# Mutating a helical minibinder against Nocardia EspC

A phenylalanine stands out in this site, an aromatic ring carried on a glycine-rich stretch where a loop meets a helix. It belongs to the target, excreted virulence factor EspC (Type VII ESX diderm) from Nocardia, whose sequence here may represent a single domain. The binder is an 80-residue miniprotein that faces the site with two helices.

Target sequence: MSELEVDTEALRKAAGKGADISDAVDSRESRFVEILSRLWSPAVSGSDQYRQDFEHGIGGQPGFRVGSEAVKEGMGVQKQYTSDVSQAQRDFANQLEVAEEASRRSFE

Starting binder: MDVIEEANKIFVERQFDALEKILKSAIKHYKKYKDELSPEEKEQIKLSLDIGDLLVAVSPPPESKKVFKELKKEVKKKLD

Computed backbone of the complex, before any changes:
Amino acid sequence: MSELEVDTEALRKAAGKGADISDAVDSRESRFVEILSRLWSPAVSGSDQYRQDFEHGIGGQPGFRVGSEAVKEGMGVQKQYTSDVSQAQRDFANQLEVAEEASRRSFE
Amino acid sequence: MDVIEEANKIFVERQFDALEKILKSAIKHYKKYKDELSPEEKEQIKLSLDIGDLLVAVSPPPESKKVFKELKKEVKKKLD
């Protein structure tokens, strides 16, 4: 009886889901960067109270700029992470299939 | 998978913490300036909501998911 049953098809399915998530994050990151470059441009950024409150916050809360930059940085990390995990899952599934085939041949 | 999965949960939690800050800032800004969000500011907030919806798919901590969904509901009222 197997102690740990590894389902290579489930691994490949999870890898596909991870790759799709990584691609979706990548496209959102690109749009995020584009929007932020317009919001913080010198032509838009000003010294009036409205702009200062938006960028830097109201009443001791972090402003929209700090939160947005944190999300942008985190998206870069998340994109790479989900891509790396997806690739590792595919590689593992491939290795298991190769090992299973080699084992079968050694008994034939 | 346990170590890699745990690291991913930490990153996702940090992402939701940042989204929470963005959405709370948007709510406070709207309350102070009412109907003065520019099209670009609205676009950024809508993209932040879309990112949050995407990140729900990577199984965030239940409290992070709950807080995001509550803030999303309030923010969407202001964007319409």

All structures and binding outcomes here come from prediction, and none is measured. Each candidate mutates the working design, the best binder so far, and is compared with it.

## 1. p.Ile51Met

The modeled complex suggests that p.Ile51Met loosens binding relative to the working design. Binder Ile51, on helix 2, rests against target Arg28, Phe32 and Met75. With methionine, no reliable pose emerges. A longer, more flexible chain may fit this patch less neatly than a compact, branched one. Isoleucine stays.

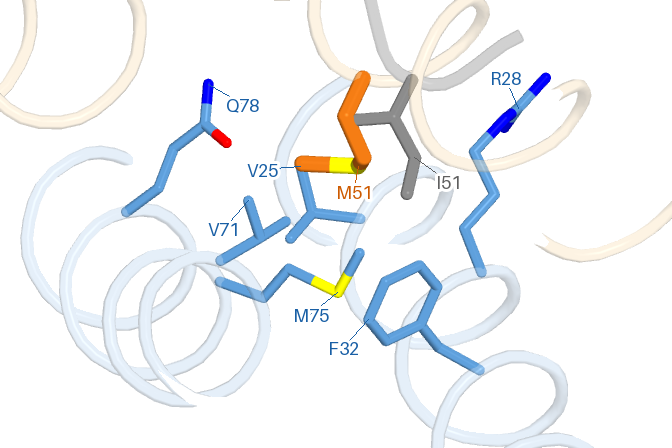
Close-up of p.Ile51Met near target Arg28, Phe32 and Met75, with the old side chain gray, the new one orange and target residues blue. Throughout, dashed lines are the polar contacts of just the one model drawn; the discussion ignores those that don't recur across predictions.

## 2. p.Ala18Lys + p.Asp50Gly

The binder bearing p.Ala18Lys + p.Asp50Gly is predicted to stick less well than the working design. Binder Ala18, on helix 1, meets target Ala70 and Val71, while binder Asp50 forms a salt bridge with target Arg28. The variant's placement is uncertain. Lysine could crowd a close nonpolar contact, and glycine removes a charge and tends to weaken helices. Either could be responsible, and both are dropped.

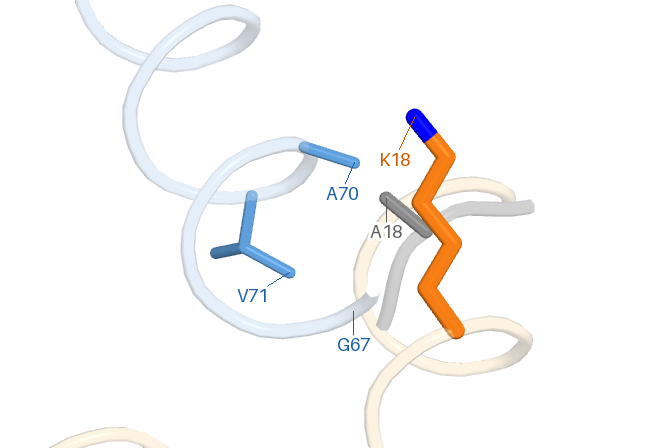
Close-up of p.Ala18Lys with target Gly67, Ala70 and Val71.

## 3. p.Ile22Tyr + p.Ile45Glu

In this model, p.Ile22Tyr + p.Ile45Glu appears to leave the binder worse at binding. Both isoleucines touch target Phe64 from their respective helices, and binder Ile22 also lies against target Gly67, Ser68 and Val71. The variant finds no convincing pose. Tyrosine may be too bulky, or glutamate too polar beside the ring, but the pair cannot tell us which. Neither is kept.

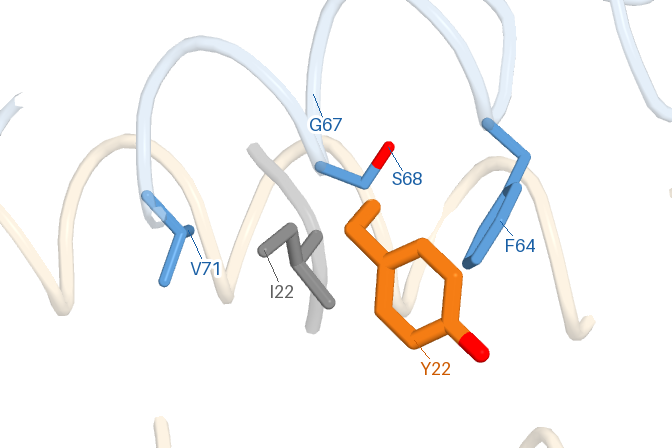
Close-up of p.Ile22Tyr with target Phe64, Gly67, Ser68 and Val71.

## 4. p.Asn8Leu

By prediction, p.Asn8Leu likely disfavors complex formation. Binder Asn8, early in helix 1, hydrogen-bonds to target Gln78 and touches target Tyr81. Leucine is similar in size but cannot make that bond, which may explain why the variant cannot be placed with confidence. Asparagine remains.

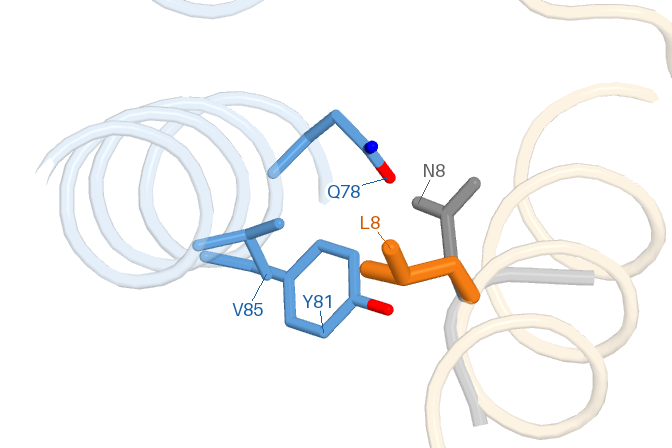
Close-up of p.Asn8Leu, laid onto the earlier design's pose, with target Gln78, Tyr81 and Val85.

## 5. p.Tyr33Phe

The modeled complex suggests that p.Tyr33Phe weakens binding. Binder Tyr33, late in helix 1, leans on target Tyr50 and Asp53, and hydrogen-bonds to that aspartate and the backbone of target Gln49. Phenylalanine lacks only the hydroxyl, yet yields no dependable pose, so this polar group probably helps anchor the helix. Tyrosine stays.

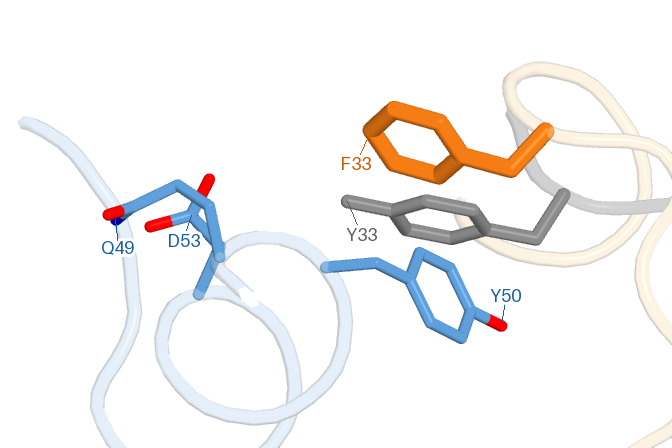
Close-up of p.Tyr33Phe with target Gln49, Tyr50 and Asp53.

## 6. p.Ile22Gln

The binder bearing p.Ile22Gln is predicted to stick better than the working design. Glutamine preserves isoleucine's contacts with target Phe64, Gly67, Ser68 and Val71, and adds a hydrogen bond to that serine. Binder Ser25 gains a bond to the target Phe64 backbone, while binder Gln44 loses its own to target Ser68 and binder Glu43 loses a salt bridge to target Arg38.

Glutamine plausibly suits this mixed surface because its stem can pack while its amide pairs with a hydroxyl. The mutation enters the working design.

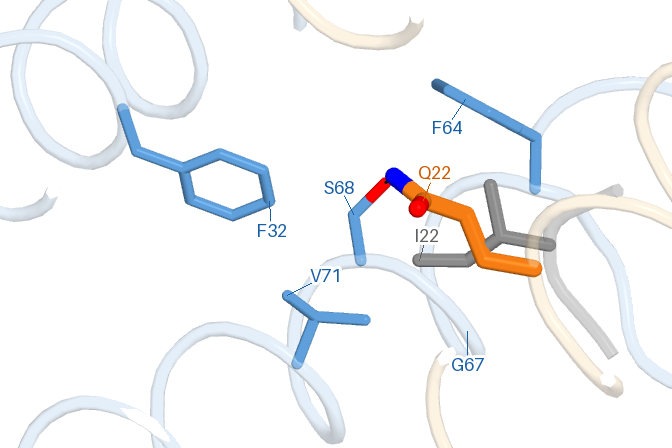
Close-up of p.Ile22Gln with target Phe64, Gly67, Ser68 and Val71.

## 7. p.Gln44Tyr

In this model, p.Gln44Tyr appears to leave the binder far worse at binding. Binder Gln44, on helix 2, nestles among target Phe32, Ile35 and Phe64. Tyrosine gives up target Ile35 and reaches target Leu36, Leu39 and Ser68. Across the interface, binder Gln22 loses its bond to that serine, and binder Ala18 separates from target Ala70 and Val71. The ring seems to fit at the expense of helix 1, and it is discarded.

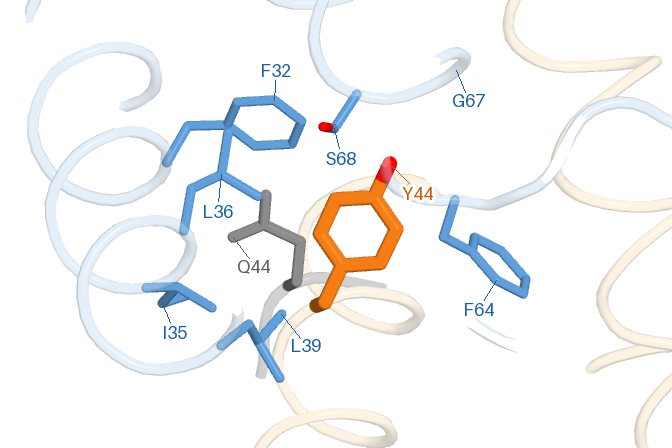
Close-up of p.Gln44Tyr with target Phe32, Ile35, Leu36, Leu39, Phe64 and Ser68.

## 8. p.Leu54Gln

The prediction is that p.Leu54Gln likely leaves complex formation about unchanged. Binder Leu54, further along helix 2, lies against target Ala24 and Arg28. Glutamine trades that packing for a hydrogen bond to the arginine, and several contacts rearrange earlier in the helix. The gains and losses may roughly cancel, so leucine is retained.

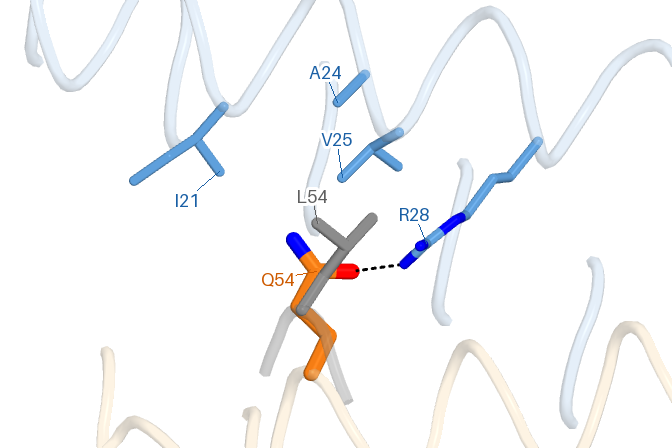
Close-up of p.Leu54Gln with target Ala24, Val25 and Arg28.

## 9. p.Lys28Ile + p.Ile51Leu

The modeled complex suggests that p.Lys28Ile + p.Ile51Leu makes little difference to binding. At binder position 28, isoleucine keeps lysine's contact with target Gln61 and adds one with Ile58 on the same target loop. At position 51, leucine holds target Met75 but lets go of target Arg28. Both changes may be neutral, or one may offset the other. Neither is carried forward.

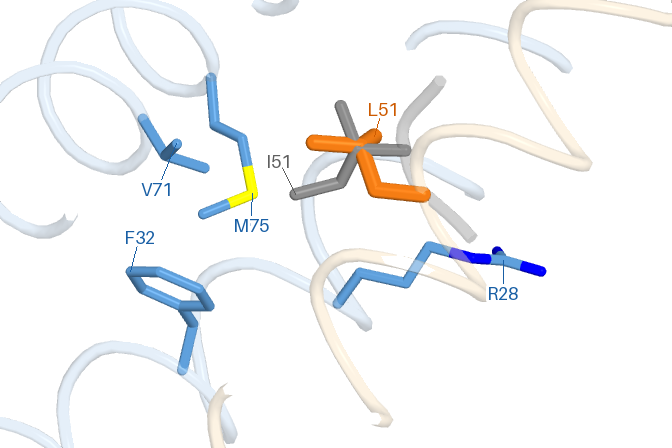
Close-up of p.Ile51Leu with target Arg28, Phe32, Val71 and Met75.

## 10. p.Leu55Ile

The binder bearing p.Leu55Ile is expected to stick less well than the working design. Both side chains touch target Gln78 from helix 2, and the only contact lost is a distant one, between binder Glu41 and target Leu39. The contacts do not readily explain the result. Leucine stays.

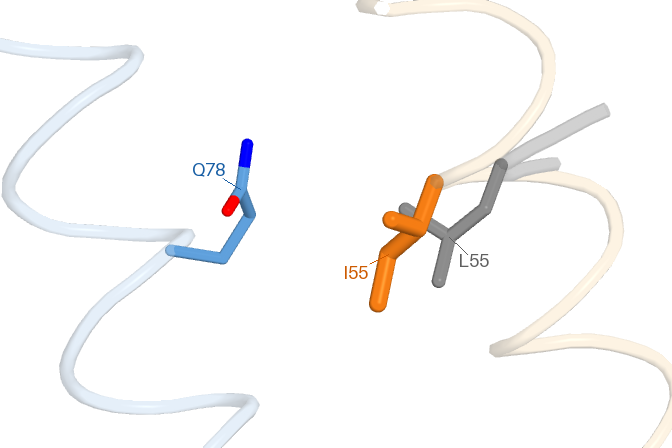
Close-up of p.Leu55Ile with target Gln78.

## 11. p.Gln22Ser

In this model, p.Gln22Ser appears to leave the binder poorer at binding. Serine touches only target Gly67, surrendering glutamine's packing with target Phe64, Ser68 and Val71 along with the hydrogen bond. Polarity alone seems insufficient without the length to reach these partners. Glutamine is kept.

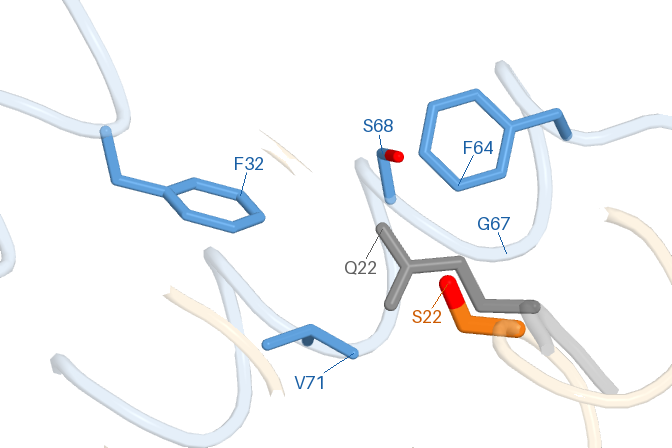
Close-up of p.Gln22Ser with target Phe64, Gly67, Ser68 and Val71.

## 12. p.Gln22Phe + p.Glu43Val

As computed, p.Gln22Phe + p.Glu43Val likely disfavors complex formation. Of glutamine's partners, phenylalanine retains only target Phe64, and binder Ser25 and Ala26 lose their hold on that residue. On helix 2, valine replaces binder Glu43's salt bridge to target Arg31 and packing on target Arg31 and Ile35 with a contact to target Val44.

Both candidates with a ring at binder position 22 fare worse, but each carries a second mutation, so the ring's role remains unresolved. The pair is dropped.

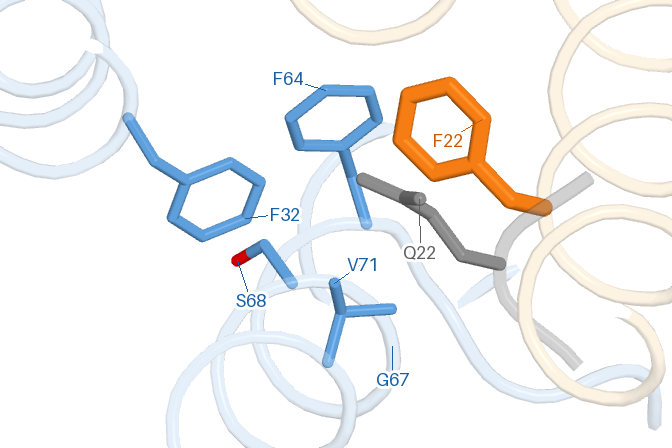
Close-up of p.Gln22Phe with target Phe64, Gly67, Ser68 and Val71.

## 13. p.Gln44Arg

The modeled complex suggests that p.Gln44Arg loosens binding greatly. Where glutamine fits among target Phe32, Ile35 and Phe64, arginine yields no trustworthy pose. Together with the tyrosine result, this suggests limited room, and burying a charge among nonpolar groups could add a further cost. Glutamine remains.

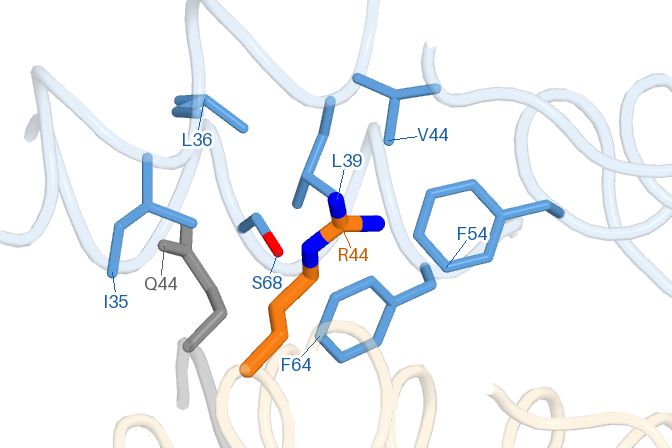
Close-up of p.Gln44Arg, laid onto the earlier design's pose, with target Ile35, Leu36, Leu39 and Phe64.

## 14. p.Leu55Phe

The binder bearing p.Leu55Phe is predicted to hold the target better than the working design. Phenylalanine keeps leucine's contact with target Gln78 and extends to target Val25. Binder Asn8 regains its hydrogen bond to target Gln78, and binder Lys28 bonds to the backbone of target Ile58, although binder Glu40 loses a salt bridge to target Arg38.

The ring probably spans a space that neither leucine nor isoleucine fills. It joins Gln22 in the working design.

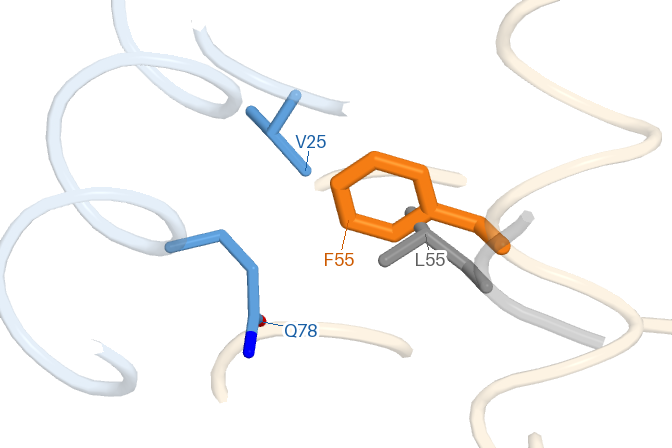
Close-up of p.Leu55Phe with target Val25 and Gln78.

## 15. p.Ala7Val + p.Glu41Gln

In this model, p.Ala7Val + p.Glu41Gln appears to leave the binder better at binding. On helix 1, valine meets target Tyr81 as alanine does, but offers more nonpolar surface. On helix 2, glutamine preserves glutamate's contacts with target Leu39 and Phe54 and its hydrogen bond to target Tyr50, though it no longer packs against that tyrosine. Hydrogen bonds from binder Lys28 and Glu36 disappear.

No new contact explains the gain. Fuller packing or the removal of a charge beside hydrophobic residues might contribute, but neither mutation is tested alone. Both are carried forward.

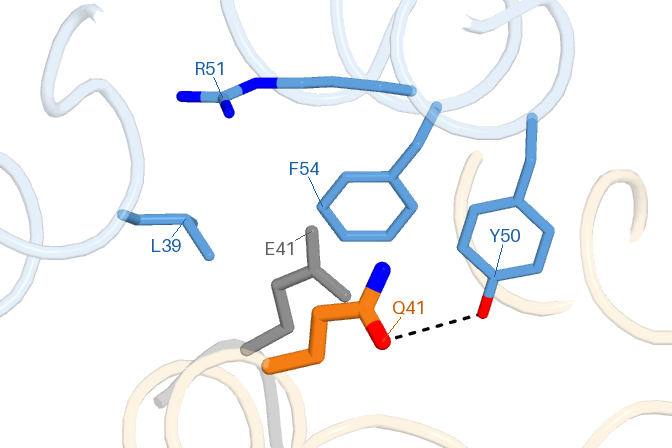
Close-up of p.Glu41Gln with target Leu39, Tyr50 and Phe54.

## 16. p.Ser38Thr

By prediction, p.Ser38Thr likely has little effect on complex formation. Binder Ser38 sits in the loop between the two helices, with no consistent target partner. Threonine only grazes target Tyr50, and binder Lys21 picks up a contact with target Val66. The added methyl group seems too peripheral to matter, and serine stays.

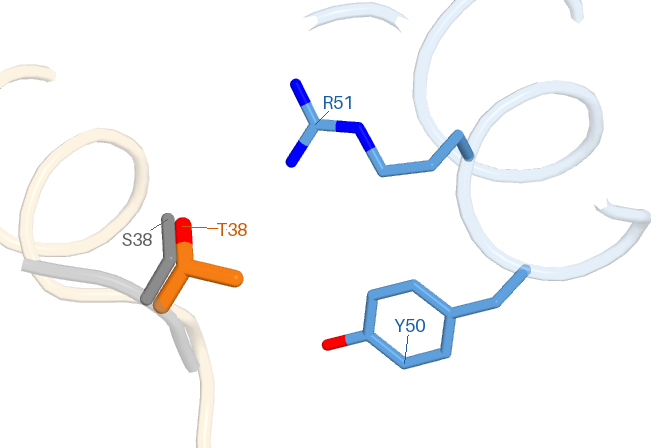
Close-up of p.Ser38Thr with target Tyr50 and Arg51.

## 17. p.Tyr33His

The modeled complex suggests that p.Tyr33His weakens binding sharply. Histidine still touches target Tyr50 but loses tyrosine's packing and hydrogen bond with target Asp53. The binder shifts as a whole: its Ile4 loses a backbone bond to target Tyr81, and its Gln15 switches hydrogen-bond partners from the target Val71 backbone to target Gln78.

Phenylalanine lacks the hydroxyl and histidine is shorter, so both results suggest that this position needs tyrosine's long polar reach. Tyrosine is retained.

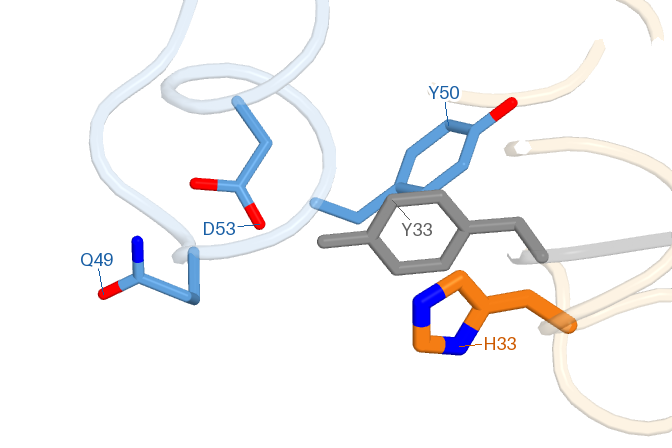
Close-up of p.Tyr33His with target Gln49, Tyr50 and Asp53.

## The final design

The best design overall is candidate 15, which carries p.Ala7Val + p.Ile22Gln + p.Glu41Gln + p.Leu55Phe. Its interface is modeled with confidence, and it is predicted to bind far better than the starting design.

Final binder: MDVIEEVNKIFVERQFDALEKQLKSAIKHYKKYKDELSPEQKEQIKLSLDIGDLFVAVSPPPESKKVFKELKKEVKKKLD

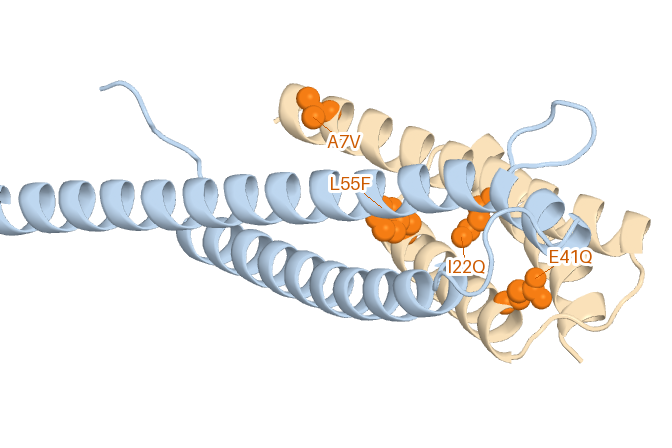
The whole final complex, with the target pale blue, the binder pale orange and side chains that differ from the start as orange spheres.

## What the target wants

At the center, the predictions favor medium-sized, neutral side chains around target Phe64. Binder Gln22 both packs there and bonds to target Ser68, while binder Gln44 fits beside target Phe32 and Ile35. Along helix 1, they favor binder Asn8 bonding to target Gln78 and binder Tyr33 reaching target Asp53. On helix 2, they favor a branched residue such as Ile51 against target Met75, and the ring of Phe55 spanning target Val25 and Gln78.

Binder Val7 and Gln41 are favored as a pair. Binder Ala18 and Ile45, and the salt bridges from binder Glu43 and Asp50 to target arginines, seem worth keeping, though each is changed only alongside another mutation. Binder positions 38 and 54 tolerate the substitutions tried.

The predictions argue against tyrosine or arginine at binder position 44, serine at 22, methionine at 51 and isoleucine at 55, and against removing the hydrogen-bonding groups of binder Asn8 or Tyr33.